The target was a bacterial protein containing a DUF7710 domain, and the binder was a nanobody of 122 residues. The site spanned a set of strands, their neighbouring loops and a helical region, offering aromatic surfaces, exposed backbone and charges of both signs.

Target sequence: MLVPFREQVLAMHPPDSVWIFVGAKARFPSGVFANVADAEKWIAEHRLTGVLTEYRVGVGAFDQALREGTFEPRDEREKSPEFIGRFSSASQKHYHYEDGARD

Starting nanobody: QVQLVESGGGLVQAGGSLRLSCAASGLTISTRALGWFRQAPGKEREFVAAISFNDITDYADSVKGRFTISRDNSKNTQYLQMNSLKPEDTAVYYCAADRGPFGLLREEYGYWGQGTQVTVSS

This is the structural model for those sequences.
């Protein structure tokens, strides 16, 4: 059975999600990983404290939450550029780390 | 079991200051968002201040410039410094912790204290 070249190329594209680590007291991410296992190895090696959060590639967190029905804006503030640009949610998969270990 | 215990409330003259504390047990706060909410009689509970796991702060417009949220992860405790108090600040103040790290969405605050009364006399 032959798979068309276009379908083969699409099946080999990058992962749908990445894992982003932000350390406690850090203002910015310090690592981006394709999977949790690689992130956790690095977190353990350096005994890091922080949060590892999943993000979909190619879509903002606010828009993903709307698609999944995990968030509905309640008023005009929750539709503002400031709110959208800051958006994150506990419904995004995330793990907490303390001194290199998952909390 | 998780417990959040507020202290530091009381009666104060307008223009005065109070510092609220909220000690957590059963929950490590170092990678969580924390917040303060308040409820005056006959009103809905309203947002006052939040601090993300990485110390990004947010405040209700009515308290900006007067209130400061902070945390001390080594004591597993958060604080609300309240300056230039007004009679309108009279309410029961509740500390809260988010199930997650960010503190943006008030419905995601899953842990709550019992509340401490703040009364500001004119």
């Amino acid at each position: 059975m032959l798979v068309p070249f276009r379908e083969q190329v699409l099946a080999m594209h990058p992962p749908d999600s990445v894992w982003i680590f932000v350390g406690a007291k850090a203002r910015f991410p310090s690592g981006v990983f394709a999977n949790v296992a690689d992130a956790e190895k690095w977190i353990a090696e350096h005994r890091l404290t922080g949060v590892l959060t999943e993000y979909r590639v190619g879509v903002g967190a606010f828009d993903q939450a709307l698609r999944e029905g995990t968030f509905e804006p309640r008023d005009e503030r929750e539709k503002s550029p400031e709110f959208i640009g800051r958006f994150s949610s506990a419904s995004q998969k995330h793990y907490h780390y303390e001194d290199g270990a998952r909390d | 079991q998780v417990q959040l215990v507020e202290s530091g409330g009381g009666l104060v003259q307008a223009g005065g200051s109070l510092r609220l504390s909220c000690a957590a047990s059963g929950l490590t706060i170092s990678t969580r968002a924390l917040g303060w909410f308040r409820q005056a009689p006959g009103k809905e509970r309203e947002f006052v201040a939040a601090i993300s796991f990485n110390d990004i702060t947010d405040y209700a417009d009515s308290v900006k410039g007067r209130f400061t949220i902070s945390r001390d992860n080594s004591k597993n405790t958060q604080y609300l410094q309240m300056n230039s108090l007004k009679p309108e600040d009279t309410a029961v103040y509740y500390c809260a912790a988010d199930r997650g790290p960010f503190g943006l969405l008030r419905e995601e605050y899953g842990y709550w204290g019992q509340g401490t009364q703040v009364t500001v006399s004119s």

All structures and binding outcomes here were computed, and none was measured. Numbering runs sequentially along each chain, without an antibody scheme.

At the start, the binder's CDR1 lay against target His96 and Glu98, CDR2 met the stretch from Val22 to Ala26, and CDR3 covered Phe71, Arg74 and the region from Phe83 to Ala90. Each variant carried one or more swaps in the binder and was compared with the parent sequence, the best design up to that point.

The first variant, T31F/N54L, was inferior by the score. Binder Thr31 had nestled against target Gly50, Val51 and His96, hydrogen bonding to the histidine, while binder Asn54 had bonded to the backbone of target Ala26. The variant could not be placed reliably. Both swaps replaced polar side chains with hydrophobic ones, and either could have been responsible.

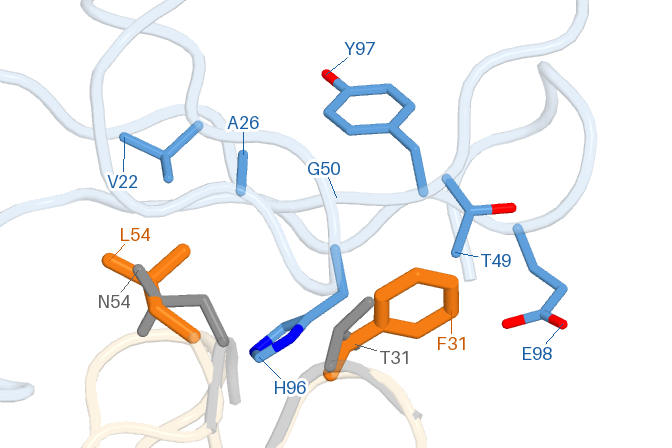
T31F/N54L laid onto the earlier pose near target Ala26, Gly50 and His96, with old side chains gray, new ones orange and target residues blue. Only one of the repeated predictions is pictured each time, with dashes for its possible hydrogen bonds; some don't hold up in repeat predictions, and the text doesn't count them.

N54Q/L105W left the score about level. The longer binder Gln54 touched target Val22 and Ala26 and hydrogen bonded to the backbone of Ala26 and Arg27. Binder Leu105 had rested among target Phe71, Phe83, Phe87 and Ser89, but tryptophan kept only Phe83. Opposing effects may have cancelled, and neither swap was kept.

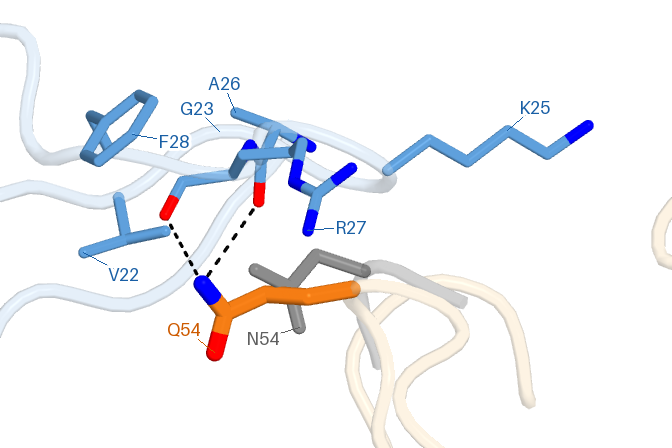
N54Q beside target Val22, Ala26 and Arg27.

With L104M, there was no appreciable predicted change. Methionine lay against target Phe83, Arg86 and Phe87 just as leucine had, suggesting that another flexible hydrophobic side chain could do the same job. The parent sequence stayed.

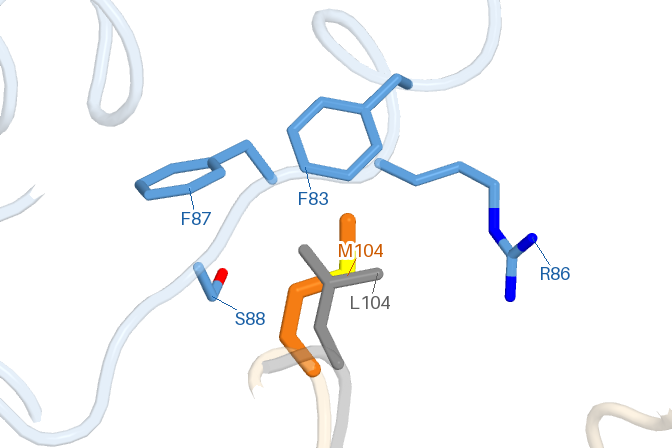
L104M with target Phe83, Arg86 and Phe87.

L105I also scored about the same and was set aside. Isoleucine retained target Phe71, Phe87 and Ser89, although both it and binder Leu104 lost touch with Phe83. This aromatic patch apparently tolerated a modest change of shape.

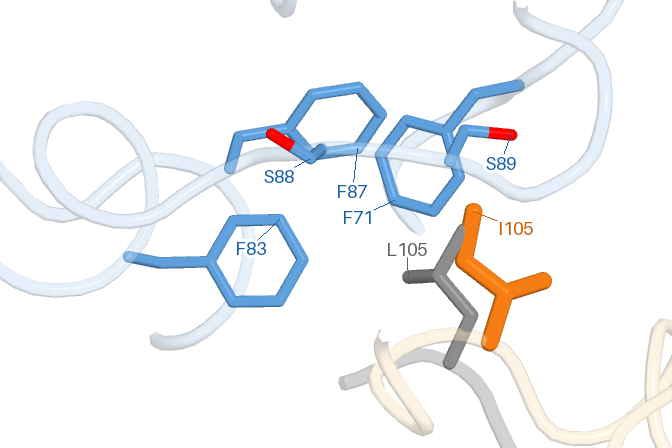
L105I among target Phe71, Phe83, Phe87 and Ser89.

L104G brought a predicted loss. Glycine removed the side chain that had covered target Phe83, Arg86 and Phe87, and no dependable binding arrangement emerged. Lost hydrophobic contact, a floppier CDR3, or both could explain why glycine failed where methionine had served.

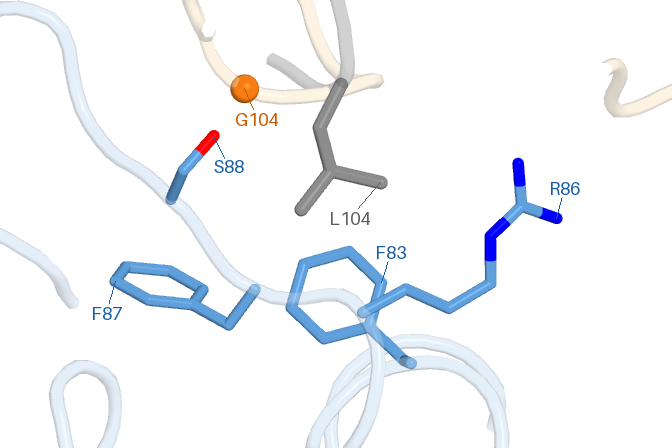
L104G near target Phe83, Arg86 and Phe87.

For S30R, the score was essentially unchanged. Binder Ser30 had hydrogen bonded to target Glu98, and arginine leaned against that residue and formed a salt bridge. Surface charge pairs often barely repay the cost of shedding water and ordering a long side chain, which may have applied here. Serine remained.

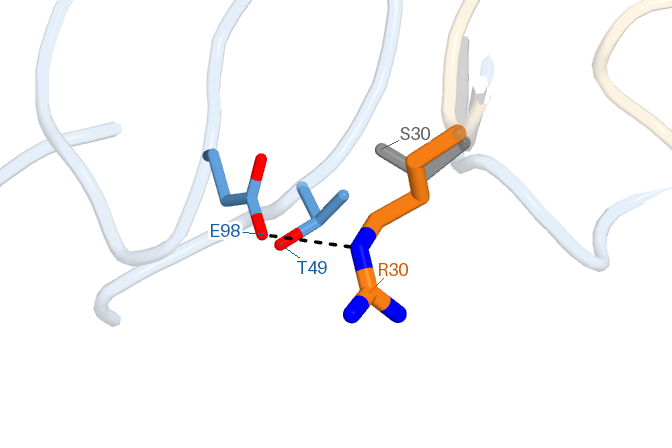
S30R with target Thr49 and Glu98.

G100D/L104N was inferior to the parent sequence by the score. Binder Gly100 had only grazed target Ala90, His94 and His96, while binder Leu104 had sat on the aromatic patch. The variant's placement was uncertain. Aspartate may have crowded the loop, or asparagine may have been too polar for the phenylalanines.

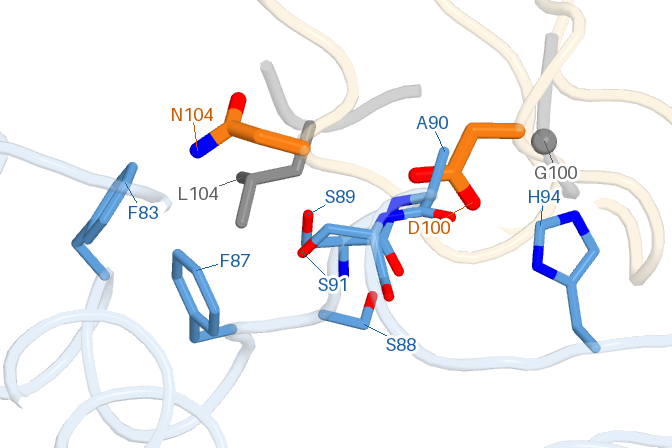
G100D/L104N laid onto the earlier pose near target Phe83, Phe87, Ala90 and His94.

N54Q/F102Y/E107R produced a predicted gain and became the parent sequence. Binder Gln54 kept the hydrogen bond to the backbone of target Ala26 and added close contact with that residue. Binder Phe102 had touched target Ser88, whereas tyrosine also reached Val22 and hydrogen bonded to target Thr53.

Binder Glu107 had paired with target Arg74. Arginine instead lay along target Phe71 and Arg74, bonded to the backbone of Glu72 and formed a salt bridge with Glu78, which plausibly offset having two positive charges close together. The salt bridge from binder Asp58 to target Arg86 disappeared. This variant alone could not apportion credit among its swaps.

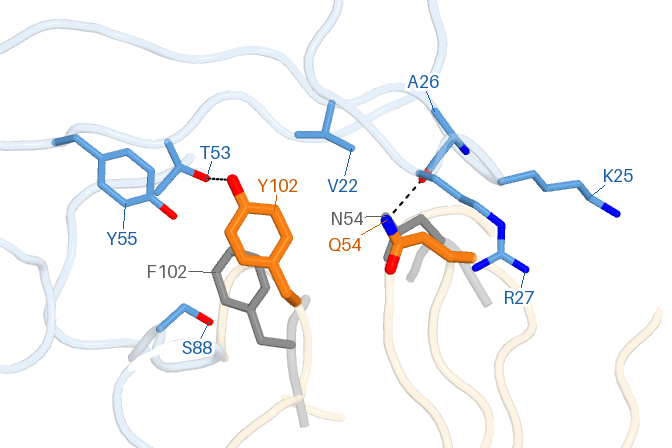
F102Y and N54Q with target Val22, Ala26, Thr53 and Ser88.

A predicted loss followed I56A/R107K. Binder position 56 made no lasting contact with either side chain. Lysine kept arginine's charge but none of its contacts, perhaps because it lacks the flat guanidinium group that can donate hydrogen bonds in several directions. Binder Arg106 took over at target Phe71 and Glu72, while binder Glu108 lost its hold on Ser89 and Ala90. An indirect effect of I56A remained possible.

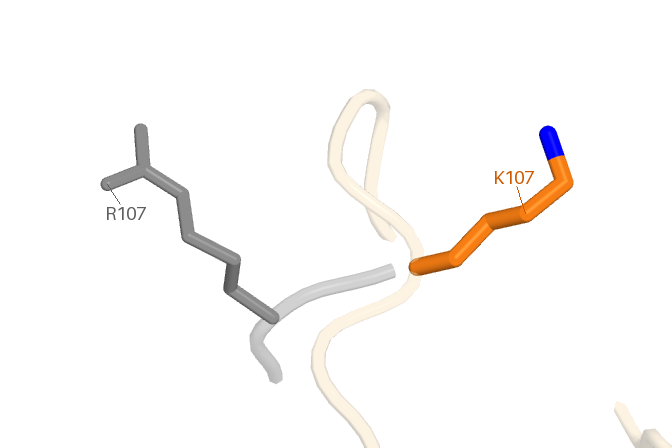
R107K, with the old binder laid onto the new pose and no target residue near enough to draw.

By the score, Q54N/Y102F/R107D was inferior. Binder Asn54 retained just the backbone bond to target Ala26, and binder Phe102 gave up target Val22 and Thr53. Binder Asp107 formed a salt bridge with target Arg74 but lost Phe71, Glu72 and Glu78. Together these swaps largely restored the starting chemistry and its sparser contacts.

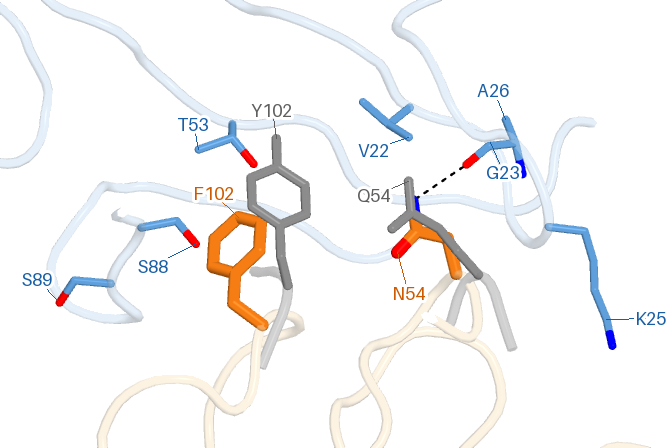
Y102F and Q54N near target Val22, Ala26, Thr53 and Ser88.

T28N/S30D was superior by the score, and both swaps were carried forward. Binder Thr28 had touched target Glu98 and hydrogen bonded to target Asp103, whereas asparagine bonded to Glu98. Binder Asp30 traded serine's hydrogen bond for contact with the like-charged Glu98, normally an unfavorable arrangement. Elsewhere, binder Gln54 reached target Val22 and binder Leu105 reached Ser88, while binder Asp55 lost its salt bridge to Lys25. These contacts did not clearly explain the gain.

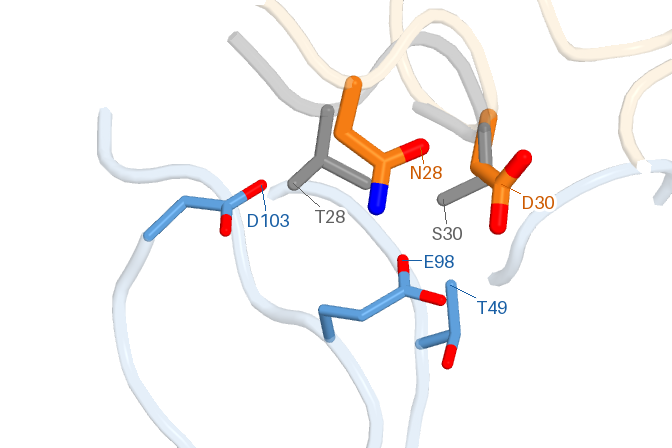
T28N/S30D beside target Thr49, Glu98 and Asp103.

N28L/D30E/I56V gave a predicted loss. Binder Leu28 touched target Glu98 but could not replace asparagine's hydrogen bond, and binder Glu30 shifted from Glu98 to target Ala24. Binder Val56 only brushed target Arg86, as isoleucine had. Binder Phe53 also lost its contact with target Gly23 and its backbone bond to Lys25, so the disturbance seemed to extend into CDR2.

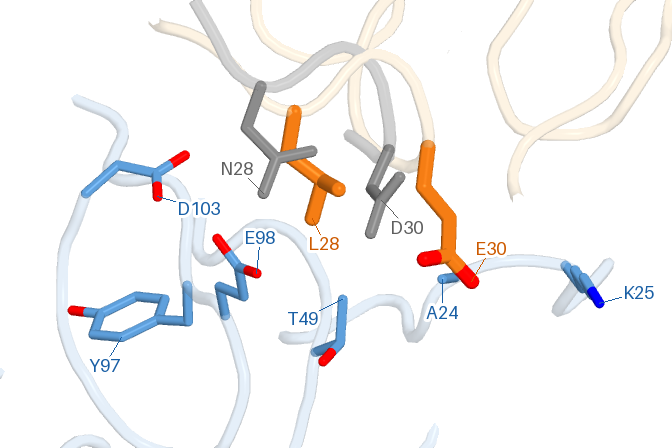
N28L and D30E with target Ala24, Glu98 and Asp103.

Q54Y/E108Y was far inferior by the score. Binder Gln54 had fitted against target Val22 and Ala26, bonding to the latter's backbone, and binder Glu108 had hydrogen bonded to target Ser89 and the backbone of Ala90. No trustworthy complex was predicted. Bulky rings may have been unable to reproduce these polar contacts at one or both positions.

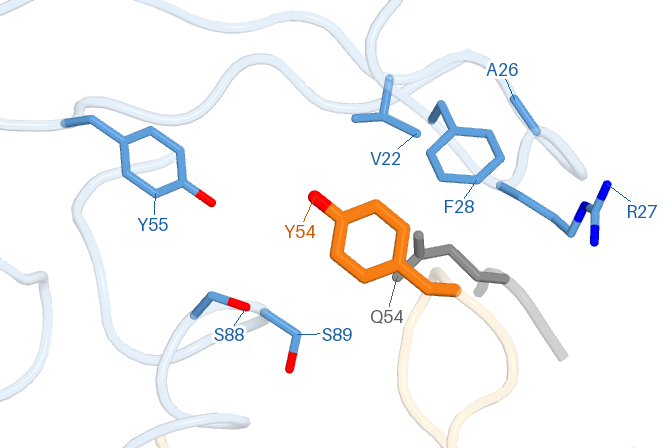
Q54Y near target Val22, Ala26 and Arg27.

T31Y/P101S/E108V led to a large predicted loss, again without a reliable placement. Binder Thr31 had fitted against target Thr49, Gly50 and Val51 while bonding to His96. Binder Pro101 had touched target Thr53, Ser89 and His94, and binder Glu108 had held Ser89 and Ala90. Crowding by tyrosine, loss of proline's rigidity and valine's lack of a polar group were all plausible causes.

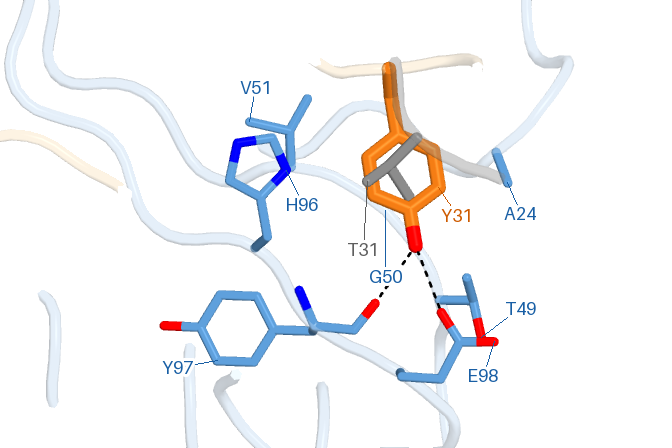
T31Y near target Thr49, Gly50, Val51 and His96.

S52N yielded a predicted gain and entered the parent sequence. Neither serine nor asparagine at this CDR2 position kept in contact with the target. Elsewhere, binder Asn28 now hydrogen bonded to target Asp103 and binder Thr31 settled against His96, while binder Tyr102 lost contact with Tyr55. The benefit was presumably indirect, perhaps through loop shape, but the contacts did not establish a mechanism.

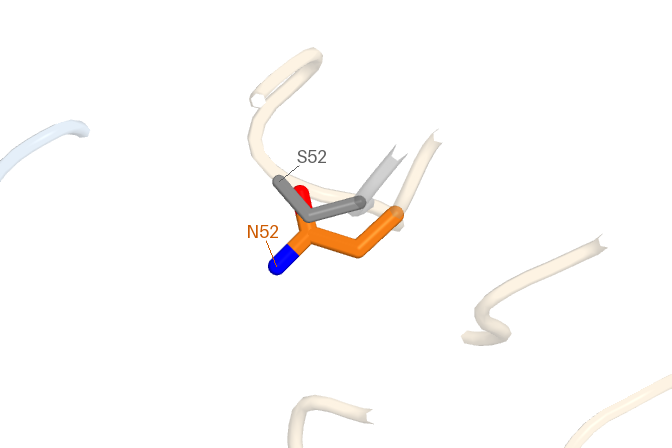
S52N, with no target residue near enough to draw.

The score placed N28L/Q54M/R107K far below the parent sequence. Binder Asn28 had bonded to target Asp103, binder Gln54 to the backbone of Ala26, and binder Arg107 to Glu72 and Glu78. The new side chains removed or reduced hydrogen-bonding capacity in every CDR, which might explain why the variant found no convincing fit.

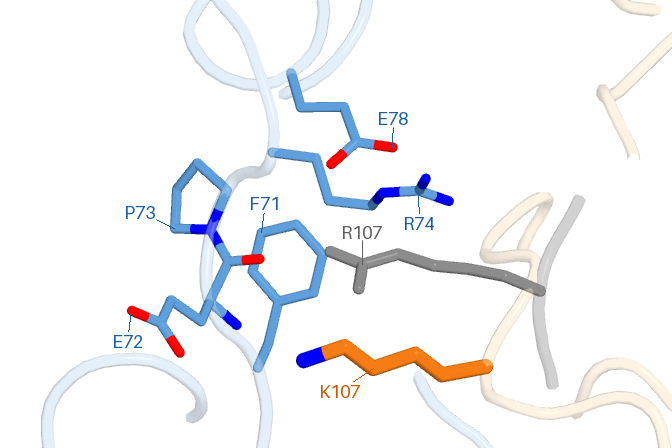
R107K near target Phe71, Glu72, Arg74 and Glu78.

R32I/D55S/R107T likewise brought a large predicted loss and an unresolved binding position. Binder Arg32 had lain against target His96 and hydrogen bonded to it, while binder Asp55 had only skimmed target Lys25. Isoleucine could not supply that side-chain bond, and threonine was probably too short to span target Phe71 and Glu78 as binder Arg107 had. No single swap could be blamed.

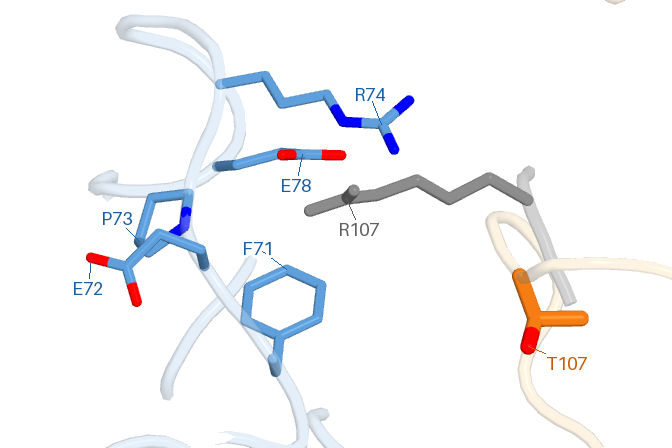
R107T laid onto the earlier pose near target Phe71, Glu72, Arg74 and Glu78.

F53S/Y102L proved far inferior by the score. Binder Phe53 had covered target Val22, Gly23, Ala24 and Val51, but serine kept only the backbone bond to Lys25. Binder Leu102 bonded through its backbone to target Ser88, losing tyrosine's close fit against Val22, Thr53 and Ser88. Removing both rings probably left this surface poorly covered, and binder Thr31 also loosened from target His96.

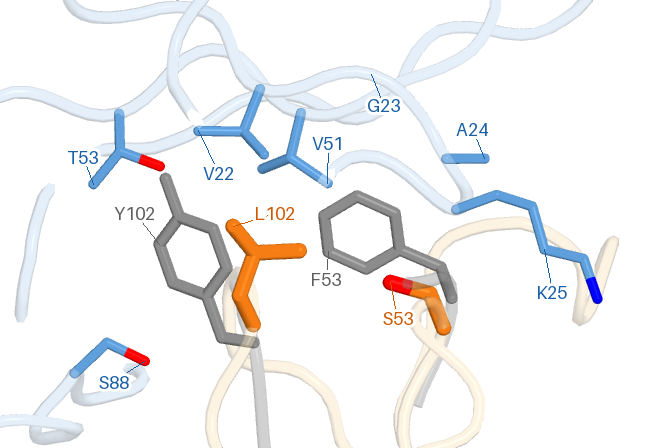
F53S/Y102L with target Val22, Ala24, Val51, Thr53 and Ser88.

Y102F on its own caused a large predicted loss. Phenylalanine still touched target Val22 and Ser88 and made a backbone bond to Ser88, but it no longer reached target Thr53. Binder Asp30 and Thr31 also lost close contact with target Glu98 and His96, respectively. This isolated the tyrosine hydroxyl as important to the prediction. Its hydrogen bond to Thr53 was not evident in this parent sequence, so its role may have included seating the ring.

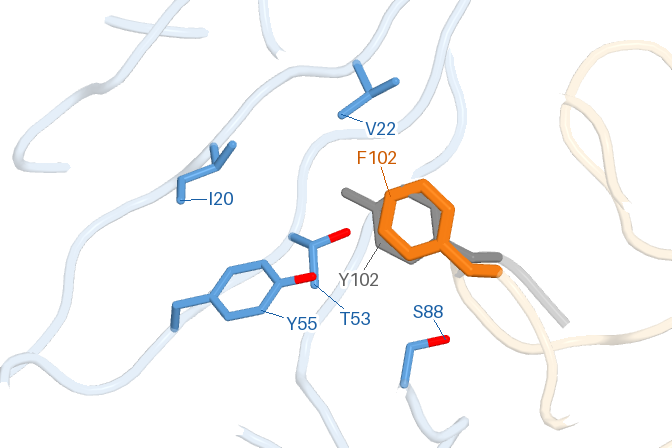
Y102F among target Val22, Thr53, Tyr55 and Ser88.

The best design overall carried T28N/S30D/S52N/N54Q/F102Y/E107R. It was far superior to the start by the score, with a confidently predicted interface.

Final nanobody: QVQLVESGGGLVQAGGSLRLSCAASGLNIDTRALGWFRQAPGKEREFVAAINFQDITDYADSVKGRFTISRDNSKNTQYLQMNSLKPEDTAVYYCAADRGPYGLLRREYGYWGQGTQVTVSS

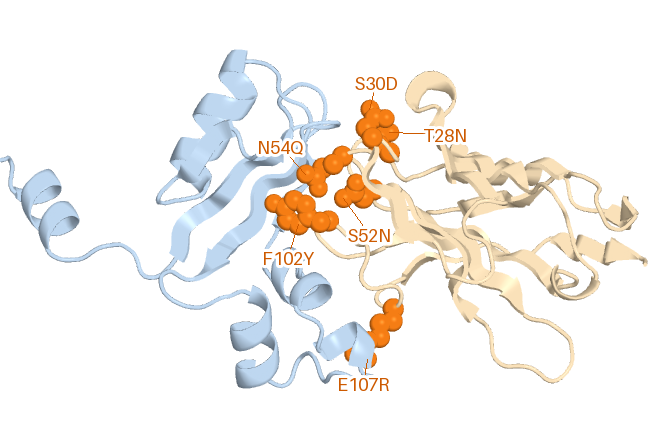
The whole final complex, with the target pale blue, the binder pale orange and side chains that differ from the start as orange spheres.

The predictions favored a binder with aromatic rings over the surface around target Val22: Phe53 toward Ala24 and Val51, and especially Tyr102 toward Thr53 and Ser88. Toward target Phe83 and Phe87, they favored medium-sized hydrophobic side chains. Leucine or methionine served at binder position 104, although it was not a prominent contact in the final design, and leucine or isoleucine served at 105.

Around these, the favored design placed polar binder residues: Asn28 at target Asp103, Thr31 and Arg32 at His96, Gln54 at the Ala26 backbone, Arg107 between Phe71, Glu72 and Glu78, and Glu108 at Ser89 and Ala90. These preferences rested on combined swaps and were less certain, as was the value of binder Asp30. Binder Asn52 helped without touching the target.

The predictions argued most directly against removing the hydroxyl at binder position 102 or the side chain at 104. More tentatively, they disfavored large rings at 31, hydrophobic replacements at 28, 54 and 108, and lysine or short side chains in place of Arg107.